# Mutations in a minibinder against an Enterobacterales lytic transglycosylase

The target was a lytic transglycosylase from Enterobacterales.

Target sequence: CFIHVIRDKGWVRVSFLDDDLKEFLLYSFKLLDNGTLFLSMAVHREFAKNGERGVGFLNVSSGTTYLFNEDGNTIVREESFEPHVLEESQTVTDISGNYDHFPEFGHYESLIRIER

Starting binder sequence: QRVRREFDPLTPRERKLARRLAEALEPYGPVLMPRAENGRLTVDIIQNNNFLRLSGPSDLSEEKIDDVVDRVESVFEAVANGEIDDFGNETFEF

Structure prediction before any mutation:
Amino acid sequence: CFIHVIRDKGWVRVSFLDDDLKEFLLYSFKLLDNGTLFLSMAVHREFAKNGERGVGFLNVSSGTTYLFNEDGNTIVREESFEPHVLEESQTVTDISGNYDHFPEFGHYESLIRIER
Amino acid sequence: QRVRREFDPLTPRERKLARRLAEALEPYGPVLMPRAENGRLTVDIIQNNNFLRLSGPSDLSEEKIDDVVDRVESVFEAVANGEIDDFGNETFEF
């Protein structure tokens, strides 16, 4: 597993790459006015196996996107590609663990546990 | 509560556009979400504080693909270089 961090004005992106350098997990943090980071989006992807061509974009077979709001409202988008279907729902999550401090990302295991 | 939508499979040309965009924009770290429905392609591009929705007909020529990629890459390059400000939400019809 490899980890890439991209830092820019007002946001941070953390990418988790498998041994084939495919991004299977992505965290996007926005910088709040008070200087803390809030995890506003998480993307988990699965890829086609063992030389099989994926049916979706960039060989993705399915993906889940979480869009977090500071009030706890969370949009969940589940996408698969044979056939191409998007299922979108809304739920409430405990976002107390979505906050972090720039630039220290060592403690995001609680952020990976997306209870839904 | 749960909304389910079906989309058409991407054509080879639509896949090519999405792949070319992903490659051209890779230095800027965007998330791309291509979807096809009813003869139209939509590509949502999310990067930083910017959301760009590309929309146009699925009947894509190689020349159109080149043009779209060049134009979108130029926008993100300009934002990254500070030449233009973050644009928020924008839609581009190709």
């Amino acid at each position: 597993c490899f980890i890439h961090v991209i830092r820019d004005k007002g946001w941070v992106r953390v990418s988790f790459l498998d041994d084939d350098l495919k991004e299977f997990l992505l965290y996007s943090f926005k910088l709040l006015d008070n200087g803390t980071l809030f995890l506003s989006m998480a993307v988990h992807r699965e890829f086609a196996k063992n030389g099989e061509r994926g049916v979706g974009f960039l060989n993705v077979s399915s993906g889940t996107t979480y869009l977090f709001n500071e009030d706890g409202n969370t949009i969940v988008r589940e996408e698969s590609f044979e056939p191409h279907v998007l299922e979108e729902s809304q739920t409430v999550t405990d976002i107390s663990g979505n906050y972090d401090h720039f630039p220290e990302f060592g403690h995001y295991e609680s952020l990976i546990r997306i209870e839904r | 509560q749960r909304v389910r939508r079906e989309f058409d499979p991407l054509t080879p040309r639509e896949r090519k556009l999405a792949r070319r965009l992903a490659e051209a924009l890779e230095p800027y770290g965007p998330v791309l979400m291509p979807r096809a429905e009813n003869g139209r392609l939509t590509v949502d591009i999310i990067q930083n504080n910017n959301f760009l929705r590309l929309s146009g007909p699925s009947d894509l020529s190689e020349e159109k693909i080149d043009d779209v990629v060049d134009r979108v890459e130029s926008v993100f390059e300009a934002v990254a270089n500070g030449e233009i400000d973050d644009f928020g939400n924008e839609t581009f019809e190709f």

All structures and changes in binding described here were computed, and none was checked by experiment.

Mutant 1. When N48I was introduced into the starting binder, the predicted complex was far weaker. In the parent, loop residue N48 lay against target W11 and made a hydrogen bond to it. The mutant could not be placed reliably on the target, so its contacts were unknown. Isoleucine is similar in size to asparagine, but it branches close to the backbone and its side chain cannot form hydrogen bonds, and either difference may have unsettled the loop. The starting design remained the parent.

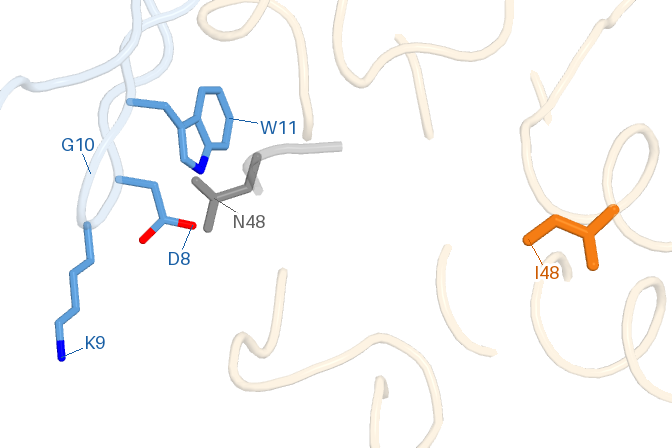
N48I is overlaid on the parent's pose near target D8, K9, G10 and W11, with the old side chain gray, the new one orange and target residues blue. The close-ups each come from a single predicted structure, whose polar contacts are dashed; the description keeps to bonds found in a majority of the models.

Mutant 2. With V3A, R4L and A18M together, the modelled interaction was severely undermined. In the parent's first strand, V3 made a backbone hydrogen bond with target E88, while R4 rested on target V85 and E87 and formed a salt bridge with the latter. A18, in the first helix, sat against target F57. No dependable pose emerged for the mutant. A lost charge pair, a poorer strand former or crowding at F57 could each have contributed, but their effects could not be separated. None of the three was kept.

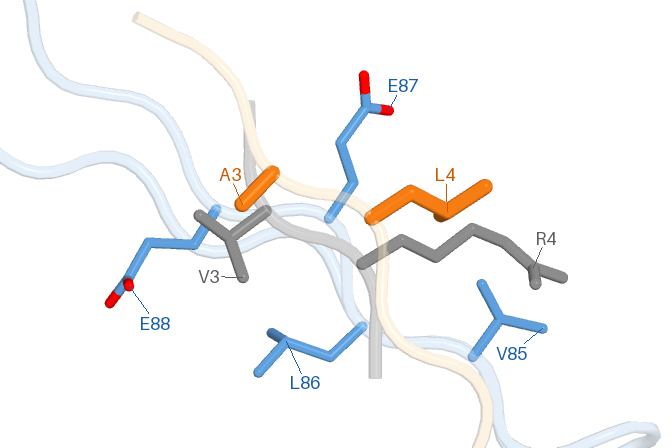
R4L and V3A are shown with target V85, L86, E87 and E88.

Mutant 3. The predicted outcome of M33F for engagement of the target was an improvement. M33, in the binder's second strand, had only grazed target T65, whereas phenylalanine packed against it. Nearby, binder V31 gained contact with target L26. The broad, rigid ring probably covered this face of the target's sheet better than the flexible methionine had. This mutant became the parent.

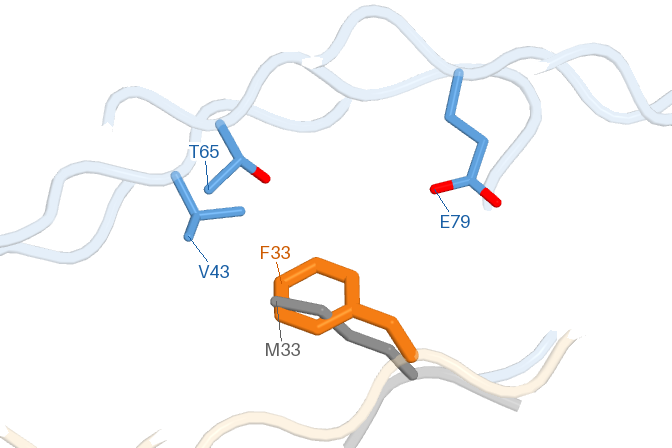
M33F is shown with target V43, T65 and E79.

Mutant 4. The E6R mutation left predicted affinity about the same. In the parent, E6 of the first strand brushed target P83, H84 and V85, and the arginine settled against P83. Neither side chain formed a salt bridge with the target, which may be why reversing the charge mattered so little. The parent kept E6.

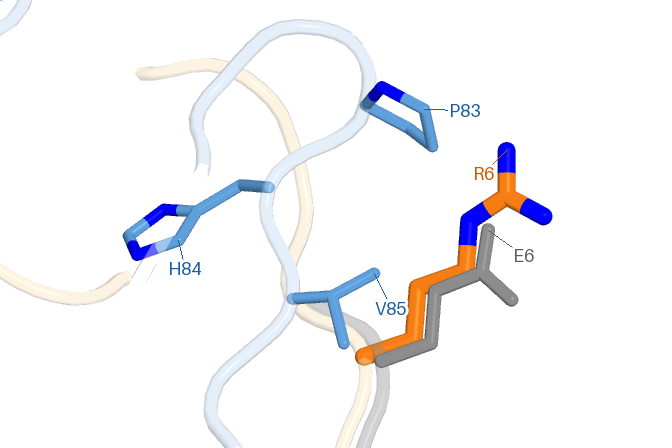
E6R is shown beside target P83, H84 and V85.

Mutant 5. Once E37A was made, the binder was predicted to bind much as before. Position 37, in the second strand, had no persistent contact with the target as either glutamate or alanine. Binder R53 came close to the similarly charged target R77, without an evident net cost. The glutamate appeared dispensable for binding, but removing it offered no advantage and the mutation was dropped.

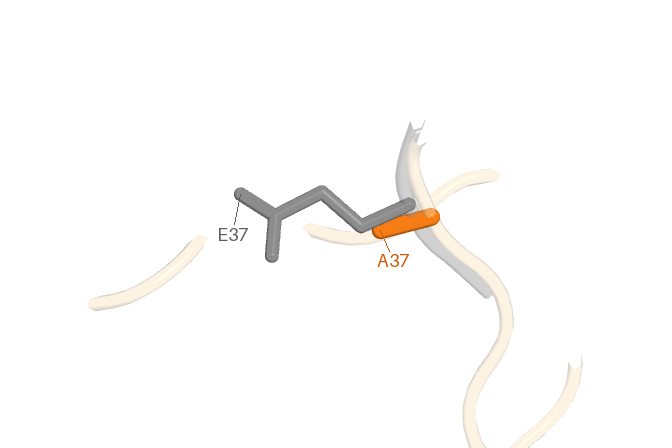
E37A is shown with no target residue near enough to be drawn.

Mutant 6. When R2V, E6D and F33H were introduced together, the computed complex was much weaker. R2, in the binder's N-terminal loop, had formed salt bridges with target E78 and E87, and valine retained only the packing against E87. D6 stayed at the margin of the interface, as E6 had. H33 merely skimmed target T65 and E79, where F33 had sat firmly on T65. Weaker packing by the smaller, more polar ring was a plausible cause, though no mutation here was isolated. The parent was unchanged.

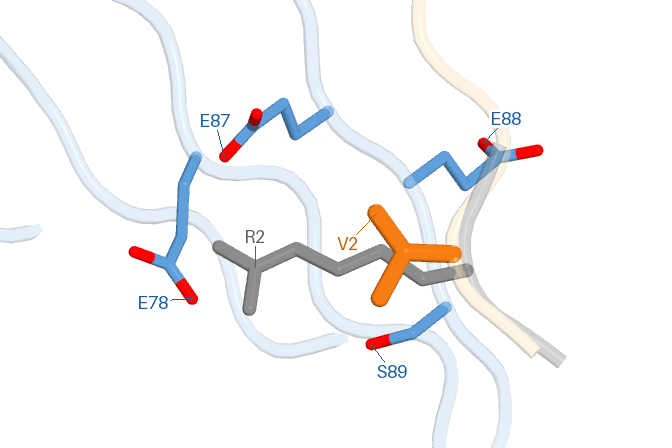
R2V is shown with target E78, E87, E88 and S89.

Mutant 7. Due to R5L, the predicted interaction was badly undermined. R5, in the binder's first strand, had paired with target L86 through a backbone hydrogen bond, and the mutant had no trustworthy placement on the target. Leucine can make the same backbone bond, so that contact did not explain the loss. The length or charge of arginine may have helped hold the strand in position. R5 was retained.

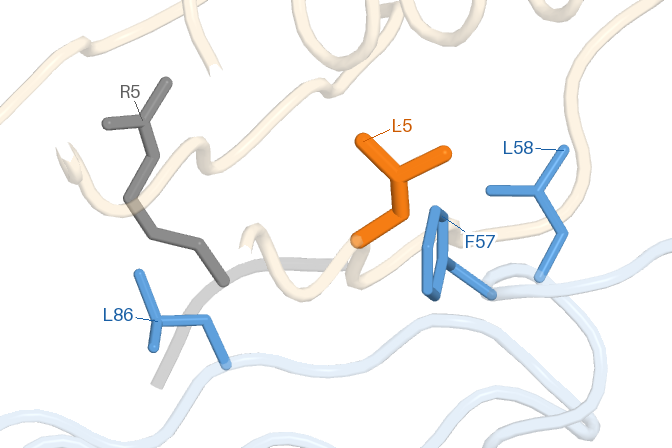
R5L is overlaid on the parent's pose near target F57, L58 and L86.

Mutant 8. The computed outcome of L32A, N48Q and N50Q was better engagement of the target. In the parent, N48 lay on target W11 and hydrogen bonded to target S28. Q48 instead bonded to the backbone of target G10 and packed against W11 and K30. Binder positions 32 and 50, in the second and fourth strands, had no lasting target contact before or after. Elsewhere, binder E26 met target I6, F33 reached target M41, and N49 hydrogen bonded to the backbone of target F68. These scattered gains suggested a subtle reseating of the binder, which could not be credited to any one mutation. All three passed into the new parent.

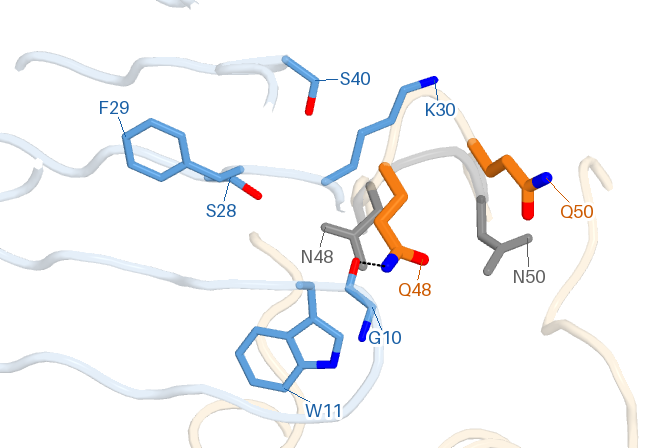
N48Q and N50Q are shown with target G10, W11, S28, F29, K30 and S40.

Mutant 9. The F7R mutation severely compromised predicted affinity. F7, in the loop after the binder's first strand, had made a backbone hydrogen bond with target H84 and packed against H84 and L86. With arginine, no convincing complex was obtained. A flexible, charged side chain was probably a poor substitute for a ring that covered a leucine and anchored the end of the strand pairing. The parent kept F7.

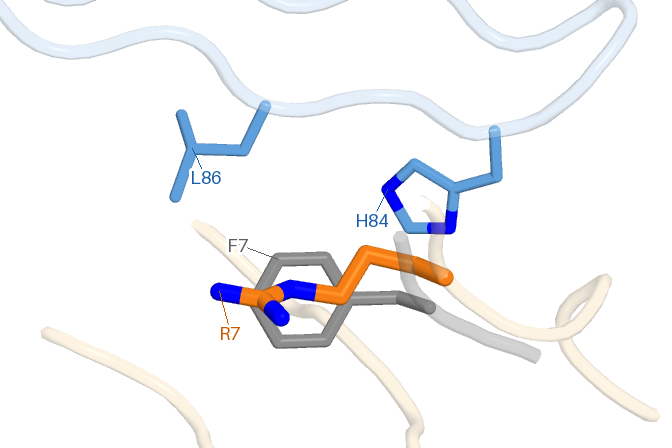
F7R is shown with target H84 and L86.

Mutant 10. Once R4Q, Y28F and R35K were made, the binder was predicted to bind far more loosely. Q4 still touched target V85 but lost the packing and salt bridge that R4 had made with target E87. In the second strand, R35 had paired with target E79 and lain against target H84 and L86. Lysine lost those contacts while staying near the positive charge of target R77. Helix position 28 only brushed target W11 with either ring. Binder E6 gained contact with target P83, but R15 left target L58 and N49 left target K30. The contacts pointed toward the arginine replacements, although neither was tested alone. The set was discarded.

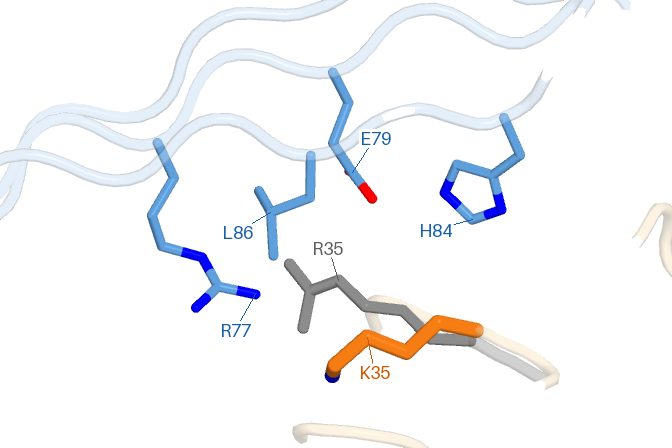
R35K is shown with target R77, E79, H84 and L86.

Mutant 11. When V3R was introduced, the predicted complex was about as tight as the parent's. Arginine preserved the backbone hydrogen bond from the first strand to target E88, consistent with a position that worked mainly through its main chain. Contacts from binder R15 to target L58 and from binder E26 to target I6 disappeared with little apparent cost. The mutation was not carried forward.

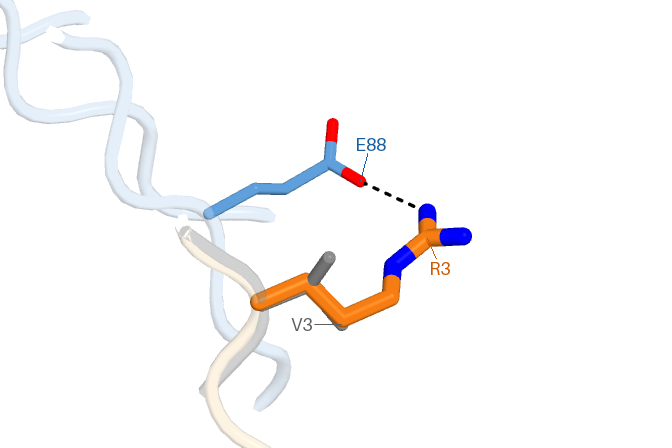
V3R is shown beside target E88.

Mutant 12. Due to Q48G, the modelled interaction was greatly weakened. Q48 had hydrogen bonded to the backbone of target G10 and rested on W11 and K30, while glycine made only glancing contact with target W11, S28, S40 and M41. Binder G29 also lost its backbone hydrogen bond to target R13, and R35 lost its hold on target E79 and H84. Removing the side chain and adding flexibility to this loop may have loosened the seating of the whole binder. The parent stayed as it was.

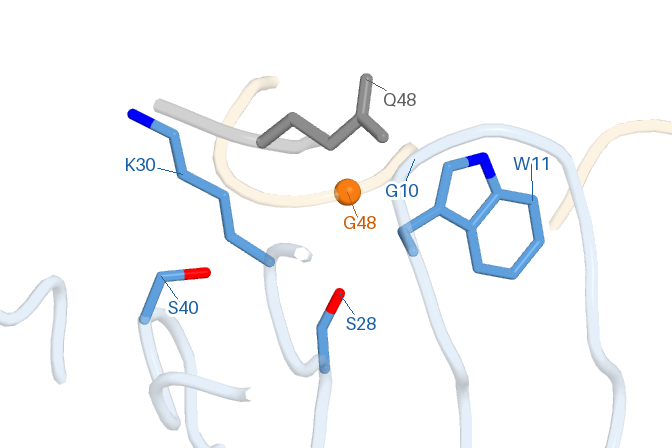
Q48G is shown with target G10, W11, S28, K30 and S40.

Mutant 13. The predicted outcome of Y28F, G29Y and P34R was a large loss of engagement. In the parent, Y28 lightly touched target W11, the backbone of loop residue G29 hydrogen bonded to target R13, and P34 in the second strand grazed target E79 and H84. The mutant's pose was too uncertain to interpret. Glycine permits turns that other residues disfavor and proline restrains the backbone, so replacing them may have distorted this segment, but the cause was unresolved. None of these mutations was kept.

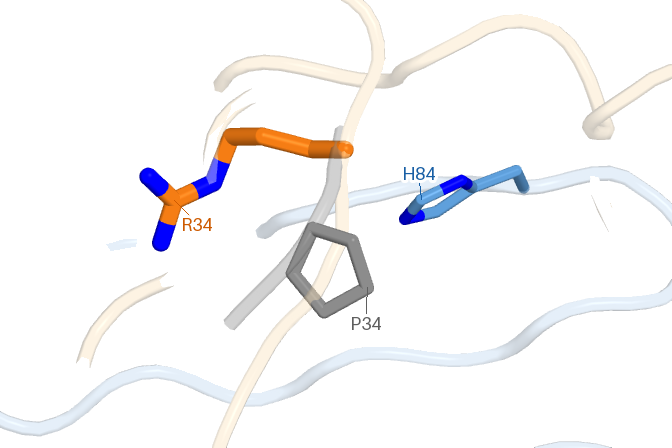
P34R is overlaid on the parent's pose near target H84.

Mutant 14. The R2L mutation spared predicted affinity for the target. Leucine kept the N-terminal loop against target E87 but gave up the salt bridges to E78 and E87. Charge pairs near a chain end are often exposed to water and contribute little, which may have applied here. This also made the loss of the same bridges a less likely explanation for mutant 6. The parent retained R2.

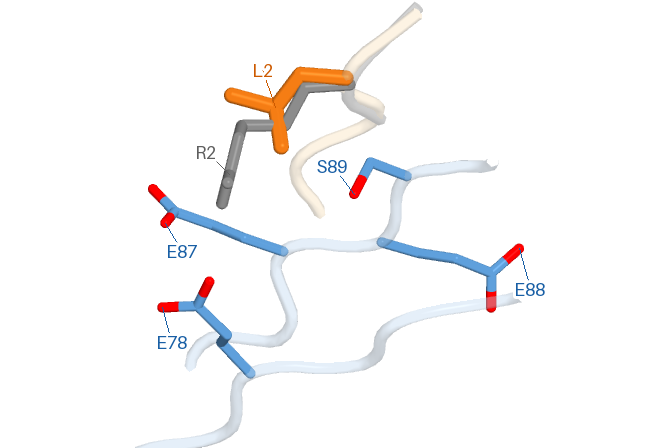
R2L is shown with target E78, E87, E88 and S89.

Mutant 15. Once Q48N was made, the binder was predicted to bind more tightly. The restored asparagine kept the hydrogen bond to the backbone of target G10 and the packing against K30, but no longer lay on W11. Binder I46 gained contact with target L67, while R15 and E26 lost theirs with target L58 and I6, respectively. The shorter amide may have let the neighboring strand sit closer to the target. By inference, the gain in mutant 8 had come from L32A, N50Q or both. This mutant became the parent.

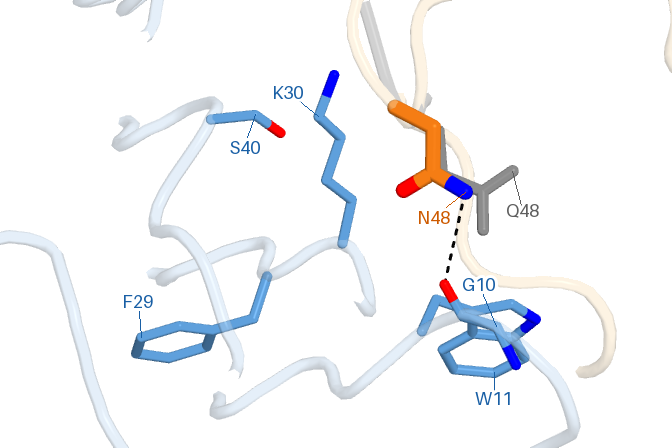
Q48N is shown with target G10, W11, F29, K30 and S40.

Mutant 16. When V3Y, F7W and A32M were introduced, the modelled complex was far weaker. Y3 kept the backbone bond to target E88 and added packing there. W7 preserved the contacts with target H84 but lost the one F7 had made with L86. M32 pressed against target V43, whereas A32 had only brushed target F57. The binder shifted, bringing its E6, L10 and P30 against target V85, H84 and L26, respectively. It also lost the links from R2 to target E78, P30 to target R13 and V31 to target L26. The added bulk may have forced a poorer fit despite the new contacts, though no single mutation could be blamed. The set was dropped.

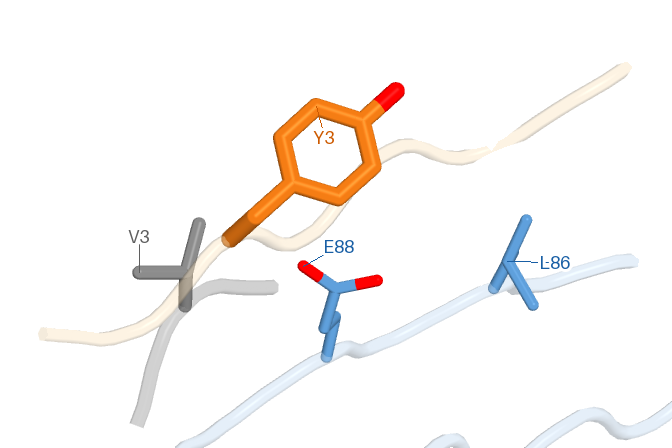
V3Y is shown with target L86 and E88.

Mutant 17. With A22I, the predicted interaction was essentially undisturbed. Both alanine and isoleucine at this position in the first helix lay against target F57. There seemed to be room for a larger hydrophobic side chain, but it found no additional partner. The parent kept A22.

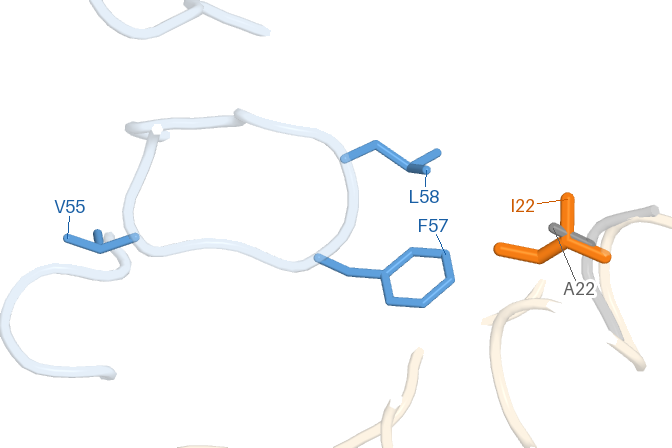
A22I is shown with target V55, F57 and L58.

Mutant 18. The computed outcome of F7K, V31L and A32S was a large loss of engagement. In the parent, F7 covered target H84 and L86, V31 in the second strand fitted against target L26 and M41, and A32 grazed target F57. No reliable binding mode was found for the mutant. F7K resembled F7R in trading the ring for a flexible positive charge, making it a likely contributor, but the other mutations could also have mattered. The parent was retained.

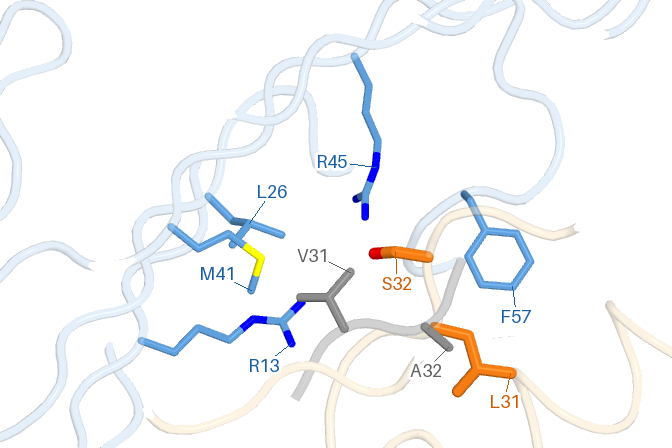
V31L and A32S are overlaid on the parent's pose near target R13, L26, M41, R45 and F57.

The best design overall was mutant 15, which differed from the start by L32A, M33F and N50Q. It was predicted to bind far better than the starting binder, and its interface was modelled with confidence.

Final binder sequence: QRVRREFDPLTPRERKLARRLAEALEPYGPVAFPRAENGRLTVDIIQNNQFLRLSGPSDLSEEKIDDVVDRVESVFEAVANGEIDDFGNETFEF

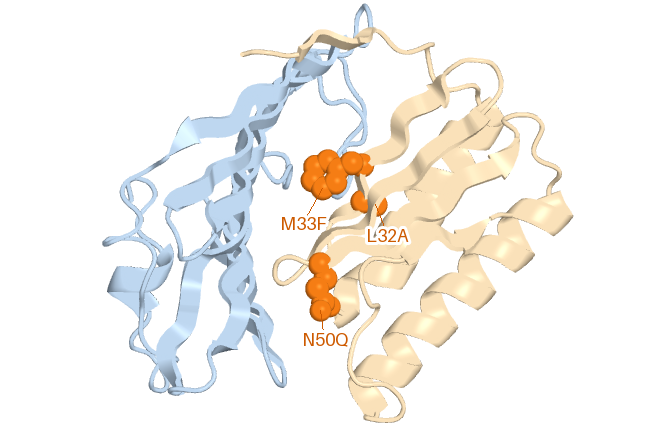
The whole final complex is shown with the target pale blue, the binder pale orange and the side chains that differ from the start as orange spheres.

The predictions favored a binder that paired backbone to backbone with target E88, L86 and H84 through positions 3, 5 and 7. Along this stretch, they favored phenylalanine at 7, covering target H84 and L86, and arginine over leucine at 5. Arginines at 4 and 35, paired with target E87 and E79, also looked worth preserving, although they were replaced only alongside other mutations.

Across the target's sheet, the favored design used hydrophobic side chains: V31 on target L26 and M41, F33 on target M41 and T65, and I46 on target M41 and L67. Of these, only F33 was shown to help on its own. Binder A18 and A22 met target F57, and the backbone of G29 and P30 held target R13. At position 48, the predictions preferred an amide able to hydrogen bond near target G10 and K30, with asparagine ahead of glutamine. They also supported keeping A32 and N50Q together, though neither position made a firm target contact.

The predictions argued against isoleucine or glycine at 48, leucine at 5 and a positive charge at 7. Less specifically, they disfavored enlarging 3, 7 and 32 together, or replacing G29 and P34 along with Y28. The single mutations tried at 2, 3, 6, 22 and 37 were tolerated but brought no predicted gain in binding.